Designing a minibinder against a DUF4440 domain-containing protein

The target, a DUF4440 domain-containing protein from Gammaproteobacteria: MSELTDFHLFWGTAMTVAEKKSASMEGESAEDFARKLYEEYVAQGAPKNKKKWLTERLDNEYLCMKDKPVWVGEPAWLYHQGHPMVFLHQFLVLPTAQHIKEEISLGETVYVFGSKHLVKRPTGDIWTDIYRMAVQTYEGETTTEIFK

The starting binder: SLTPLEEVAQFVRNLAPQGVSIRNAIRVLRRVRREESDPEIRRLLLQAIRQMSQQYRRAPANTIATVTLTDEDGRVITLRLPFEPEN

Predicted complex (target, then binder):
Amino acid sequence: MSELTDFHLFWGTAMTVAEKKSASMEGESAEDFARKLYEEYVAQGAPKNKKKWLTERLDNEYLCMKDKPVWVGEPAWLYHQGHPMVFLHQFLVLPTAQHIKEEISLGETVYVFGSKHLVKRPTGDIWTDIYRMAVQTYEGETTTEIFK
Amino acid sequence: SLTPLEEVAQFVRNLAPQGVSIRNAIRVLRRVRREESDPEIRRLLLQAIRQMSQQYRRAPANTIATVTLTDEDGRVITLRLPFEPEN
């Protein structure tokens, strides 16, 4: 059991706090964010009340354009280059009569996220918009193959 | 100097006051186990993961988990731990 163990404990608390804010902190890009948070936490003297520090630190981190996401399954917040994306909107994809007859379910909820992306160029840096989607089935399973 | 049993028990006991849900505690245990090289510590971590996962599947709304760790010598530590609610 090593110093890496302290980070994993911190990340477990961070995940739990994020979930209470209708977000999540799972996956490789979210791990980068978790490591940045941990570095900040340690630099501030590793306050004893980890949950309180994280609750306050994440208070304005998971931004929504209008409404918070309503998750069918577990929250599946998207990240870009180690930063939470902004939740824009969600919509339901309803099955057609043909899909119902073929027993193909298209009852899926799509969650649209946006972020700024820095493009480094010789003539100067440019900020562009990027968009990504998470998809949850009626049963709450999130697919990563649709995520871009 | 702690034995592997005592090290794992102390780690699992320390999870509960961290403000971690049972689901996320299982995730923490799996990540720590993935990086652990000591085979006895890995085996004891797996015992905790399996027991907590079974309890979570049976009753996801419960916030208390019971973990019984048994080492190769037959020594046993039982932990009953309150975790953070999910909602």

All structures here are computer models, and every effect on binding is predicted from them rather than measured.

1. Is the N14F version a better binder than its parent, the best design so far? No, it is predicted to be poorer, and the starting design stays. N14, in the binder's first helix, has no steady contact with the target, and phenylalanine there only grazes target L9. The change probably leaves a large hydrophobic ring exposed, with little packing in return.

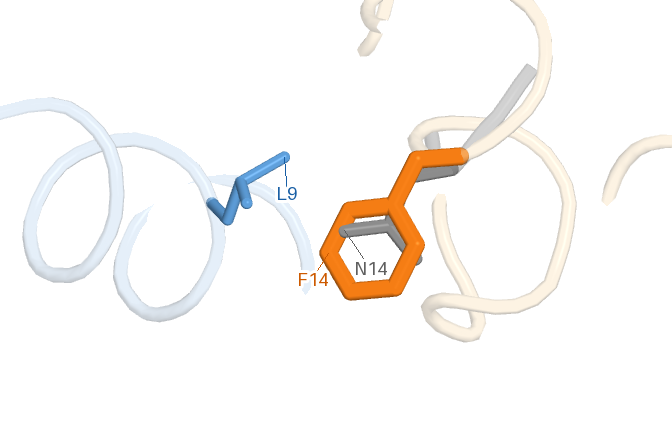
N14F beside target L9, with the old side chain in gray, the new one in orange and the target in blue. Throughout, dashed lines are the polar contacts of just the one model drawn; the discussion ignores those that don't recur across predictions.

2. Is the N24D variant worse at binding than the parent? Yes, it is predicted to be far worse, and N24 stays. From the binder's second helix, this asparagine rests against target M15 and hydrogen bonds to target T16 and E19. The variant cannot be placed reliably on the target. Aspartate has nearly the same shape, so the likely trouble is chemical: it removes a hydrogen bond donor and brings a negative charge toward target E19.

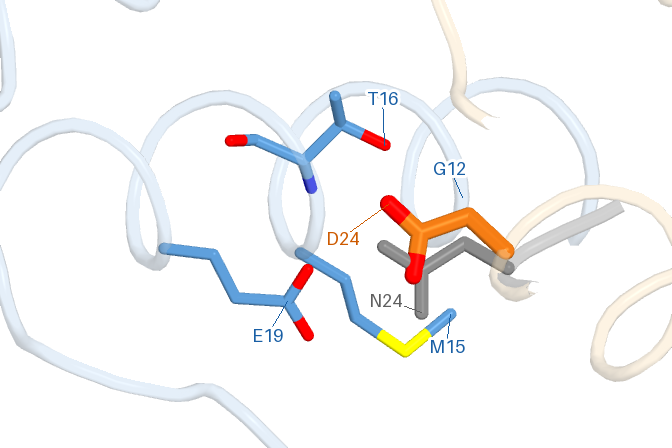
N24D laid onto the parent's pose, with target G12, M15, T16 and E19.

3. Does R31Y+N87A help or hurt? It helps predicted binding, and both changes enter the parent. In the second helix, binder R31 lies against target H8, W11 and M15 and forms a salt bridge with target E26. Tyrosine keeps the packing on W11 and M15, which suits an aromatic ring, and hydrogen bonds to E26. At the binder's tail, A87 settles against target K20, which N87 only brushes. Elsewhere, binder N14 and Q18 gain contact with target L9, while binder S21 loses a backbone hydrogen bond to target T16. Neither change can take the credit alone.

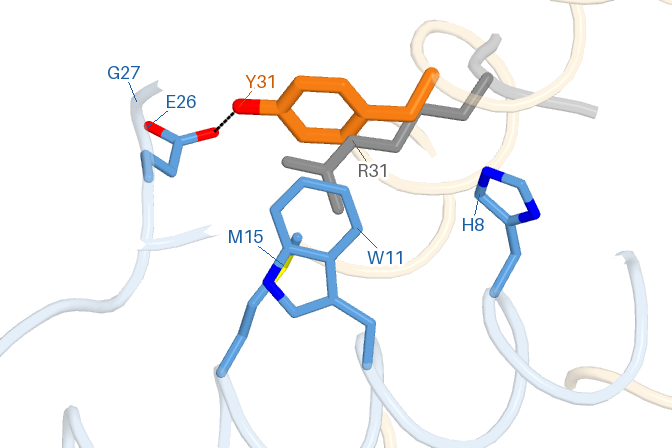
R31Y among target H8, W11, M15, E26 and G27.

4. What is the verdict on N24Y: tighter, looser or the same? Much looser, by prediction, so the parent stands. No trustworthy bound arrangement emerges to compare with binder N24 and its contacts to target M15, T16 and E19. Tyrosine is probably too bulky to reproduce those hydrogen bonds. Together with N24D, this suggests that the site needs both the size and the chemistry of a small neutral amide.

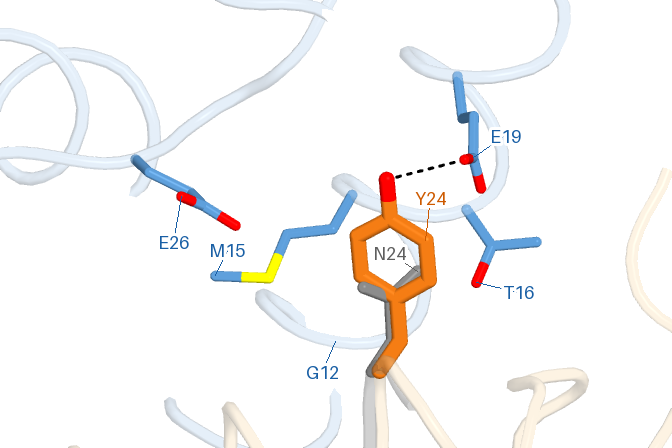
N24Y with target G12, M15, T16, E19 and E26.

5. Does S21T make a better binder than the parent? Yes, it is predicted to, and T21 is carried forward. In the loop between the binder's first two helices, serine and threonine alike make only glancing contact with target T16. The contacts do not explain the gain, though a branched side chain may help steady the loop.

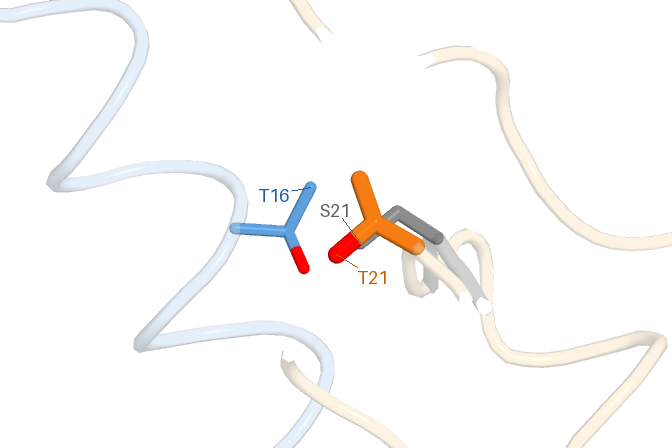
S21T next to target T16.

6. Does R27H+V28L bind worse than the parent? Yes, far worse in the prediction, and both changes are dropped. In the second helix, binder R27 touches target M15 and forms salt bridges with target E19, E26 and E74, while binder V28 fits against target H8 and M15. The variant finds no dependable pose. A shorter, mostly neutral histidine should serve that acidic cluster poorly, and leucine may crowd the space valine fills, but the effects cannot be separated.

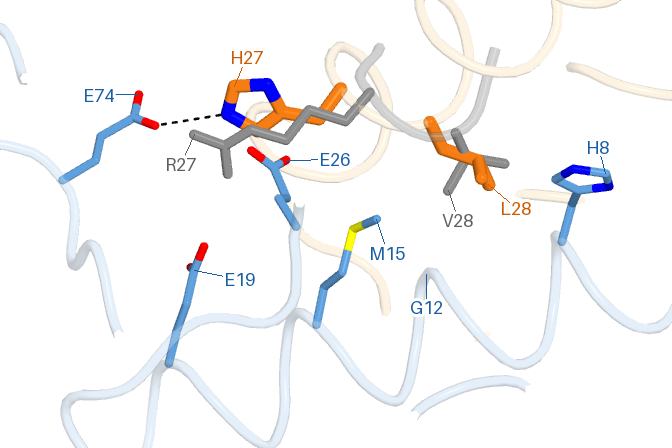
R27H+V28L with target H8, G12, M15, E19, E26 and E74.

7. Does Y31M help or hurt? Neither: predicted binding is about the same, and the parent keeps Y31. Methionine gives up the tyrosine's hydrogen bond, which in this parent goes to the backbone of target G27, but still lies against target W11 and M15 and also reaches target H8. Packing in this patch therefore seems to matter more than the hydroxyl group does.

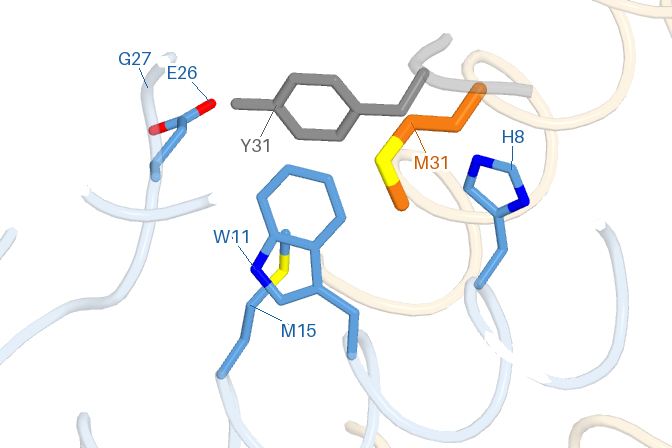
Y31M among target H8, W11, M15, E26 and G27.

8. Is binding tighter, looser or the same with F11Y+T21V? It is predicted to be much looser, and the parent stands. In the first helix, binder F11 rests on target T5 and L9, whereas tyrosine rests on target L4 and L9 and hydrogen bonds to the backbone of T5. Binder V21, like the threonine before it, only skims target T16, and it also brushes target E19. Adding a hydroxyl to a hydrophobic patch or removing one from the loop could be costly, but the contacts do not settle which.

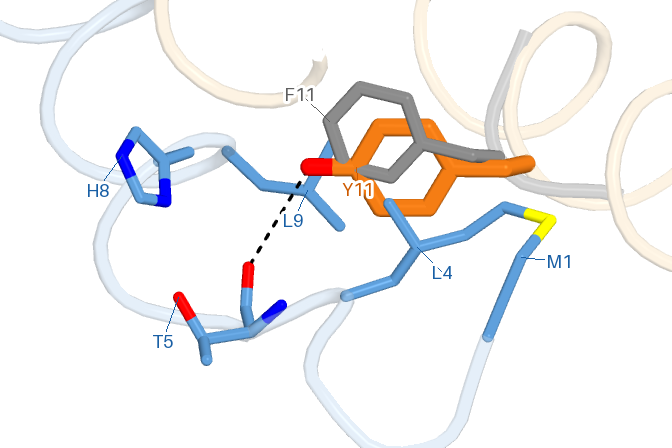
F11Y with target M1, L4, T5, H8 and L9.

9. Is the F11E+Y31L version a better binder than the parent? No, it is predicted to be far poorer, and neither change is kept. Binder E11 leaves the phenylalanine's partners, target T5 and L9, for target E3 and L4. It hydrogen bonds to the L4 backbone but puts its negative charge near that of E3. Binder L31 keeps target W11 while losing target M15 and the bond to G27. Charge repulsion and reduced packing may both contribute.

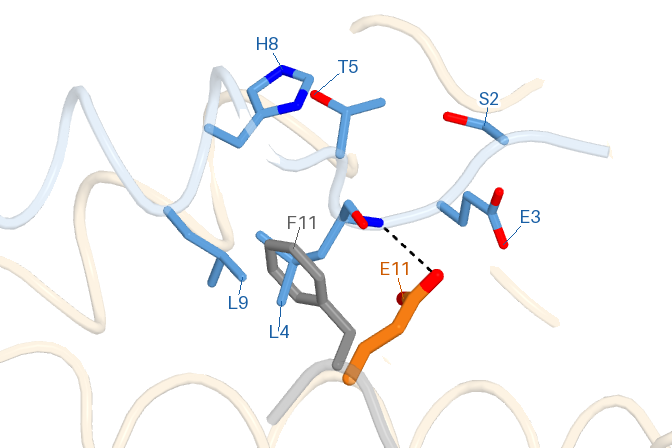
F11E with target S2, E3, L4, T5, H8 and L9.

10. Is the L15R+R27A variant worse at binding than the parent? Yes, it is computed to be far worse, and it is set aside. In the parent, L15 of the first helix covers target L9, and R27 pairs with target E19, E26 and E74. The variant's placement is too uncertain to read contacts from. Arginine brings charge to a hydrophobic contact, and alanine cannot form salt bridges. As in trial 6, the loss of binder R27 is a suspect, but it does not come alone.

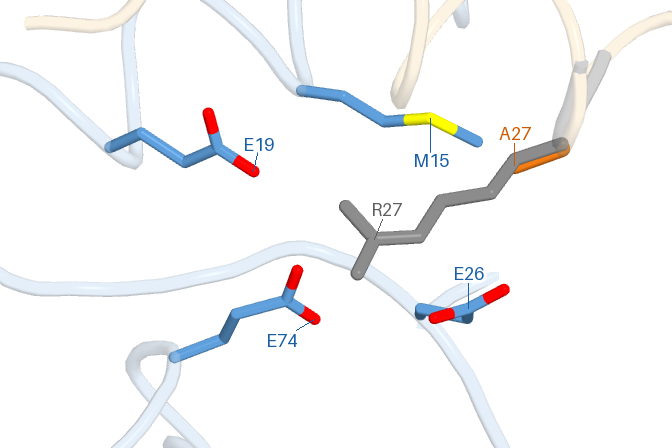
R27A laid onto the parent's pose, with target M15, E19, E26 and E74.

11. Does V20A+Y31W help or hurt? It hurts predicted binding badly, so the parent stays. In the binder's loop, alanine still meets target G12 as valine does, though with less surface to offer. Binder W31 keeps target W11 but leaves M15, loses the tyrosine's hydrogen bond and lies against target G27, E28 and E31. The larger ring may fit poorly, the smaller loop residue may leave a gap, or both.

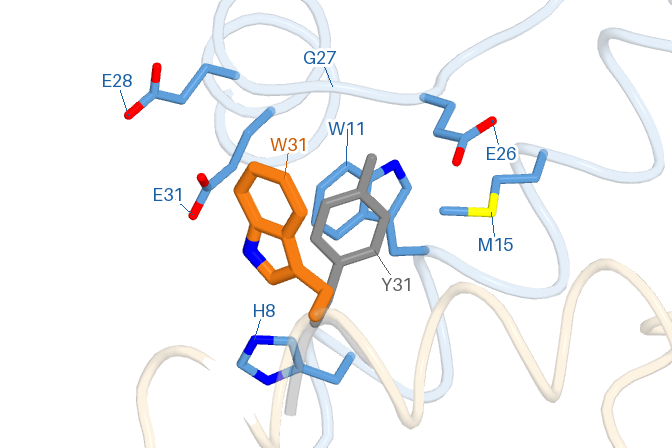
Y31W among target H8, W11, M15, E26, G27, E28 and E31.

12. What of P17E+Q18D: tighter, looser or the same? Tighter, the prediction says, and both changes join the parent. They sit at the end of the binder's first helix, where neither proline nor glutamate at position 17 has a lasting target contact. Binder D18 keeps the backbone hydrogen bond to target T13, gives up target L9 and turns the glutamine's hydrogen bond with target K50 into a salt bridge. Nearby, binder T21 gains a backbone hydrogen bond to target T16. Charge pairing is a plausible cause, but replacing the proline may matter too.

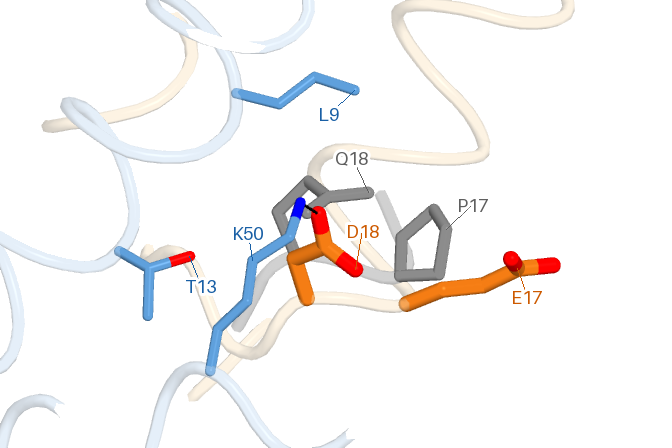
P17E+Q18D with target L9, T13 and K50.

13. Is Y31M+E36N a better binder than the parent? No, they are predicted to be on par, and the parent is retained. Binder M31 touches target H8 and W11, giving up the tyrosine's contacts with target M15 and E26. In the loop after the second helix, binder E36 hydrogen bonds to target S2 and the backbone of E3, whereas asparagine simply leans on E3. Since Y31M alone makes little difference in trial 7, those loop bonds appear dispensable.

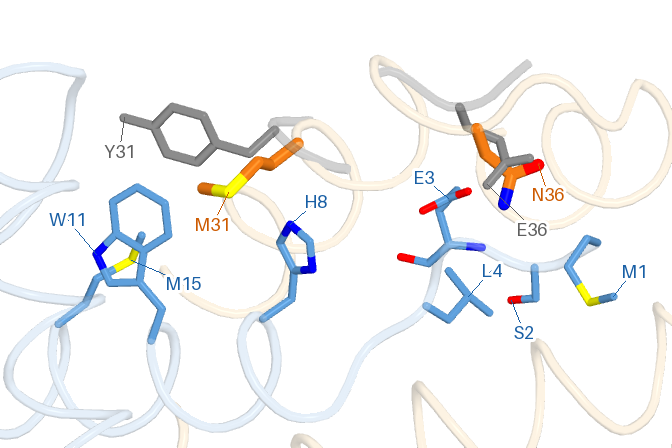
Y31M+E36N with target M1, S2, E3, L4, H8, W11 and M15.

14. Is the T78D variant worse at binding than the parent? No, it is predicted to be equivalent, and T78 stays. This position lies in the binder's second strand, where neither threonine nor aspartate makes steady contact with the target. The added charge is presumably too far away to matter.

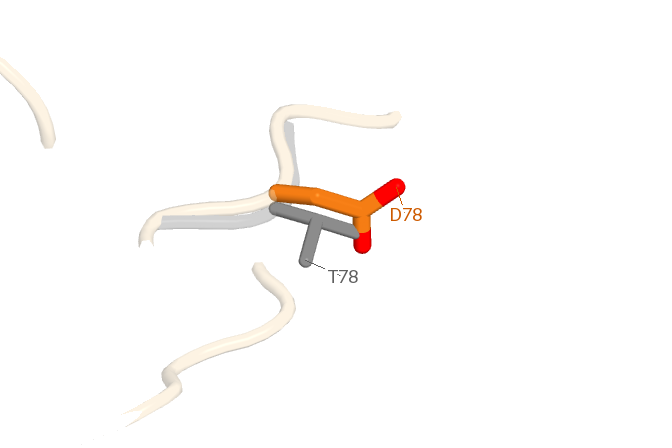
T78D, with no target residue close enough to be drawn.

15. Does D18Q+Y31R help or hurt? It hurts predicted binding, and the parent keeps D18 and Y31. Both changes restore starting residues. Binder Q18 regains target L9 but has only a hydrogen bond to target K50 in place of the salt bridge. Binder R31 keeps target W11 and pairs with target E31, losing target M15 and E26. The result agrees with trials 3 and 12, without showing how the cost is shared.

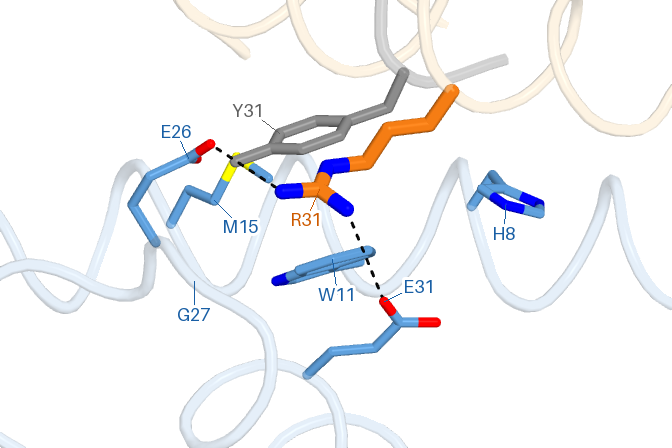
Y31R among target H8, W11, M15, E26, G27 and E31.

16. Does E35W+E36A give tighter, looser or the same binding? About the same, as modelled, so the parent stands. At the end of the second helix, binder E35 rests against target E3, which tryptophan hardly reaches. Binder A36 touches E3 but loses the glutamate's hydrogen bonds to it and to target S2. Tolerance of such different side chains suggests that this edge of the interface contributes little.

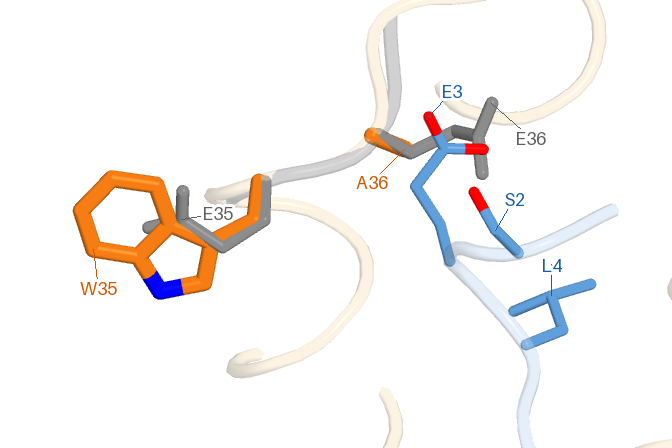
E35W+E36A beside target S2, E3 and L4.

17. Is the N14Q+Q54E version a better binder than the parent? No, the prediction puts them level, and neither change is adopted. Binder Q14 lies against target L9 just as asparagine does, offering the same amide on a longer arm. Position 54, in the binder's third helix, has no steady target contact before or after, so both changes seem to leave the interface much as it is.

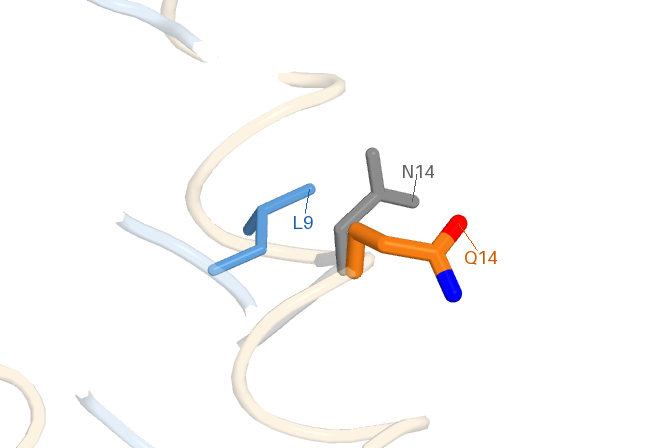
N14Q beside target L9.

The best design overall comes from trial 12. It carries P17E+Q18D+S21T+R31Y+N87A and is predicted to bind far better than the start, with a confidently modelled interface.

Its sequence: SLTPLEEVAQFVRNLAEDGVTIRNAIRVLRYVRREESDPEIRRLLLQAIRQMSQQYRRAPANTIATVTLTDEDGRVITLRLPFEPEA

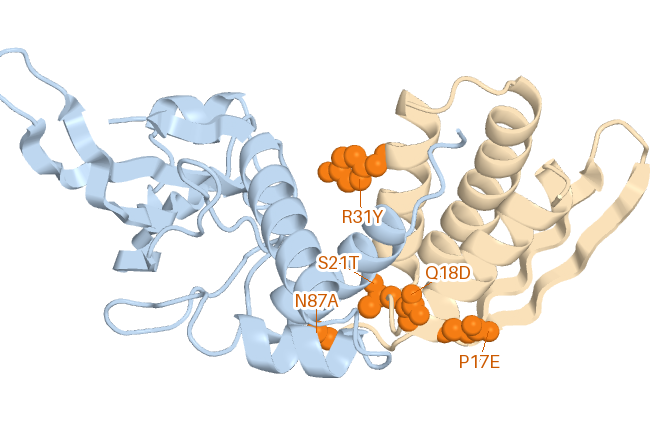
The whole final complex, with the target in pale blue, the binder in pale orange and the side chains that differ from the start as orange spheres.

What, then, does this target want from a binder? The predictions favor hydrophobic side chains along its helix: binder F11 and L15 on target L9, binder V20 on target G12, and binder V28 on target H8 and M15. At binder position 31, they favor tyrosine or methionine against target W11. Beside this packing, they favor the small amide of binder N24 for target T16 and E19, and threonine over serine at binder position 21. The favored design also matches charges, with binder R27 among target E19, E26 and E74, binder R23 at target E74, binder D18 at target K50, and binder E84 at target K20 and K51, although R23 and E84 are never varied.

The predictions most clearly disfavor aspartate or tyrosine at binder position 24 and, less severely, phenylalanine at 14. With less certainty, because the changes come in pairs, they argue against removing binder R27, making 11 or 15 more polar, shrinking 20, enlarging 28, placing valine at 21, or placing leucine, tryptophan or arginine at 31. Binder positions 35, 36, 54 and 78 accept the changes tried with little predicted effect.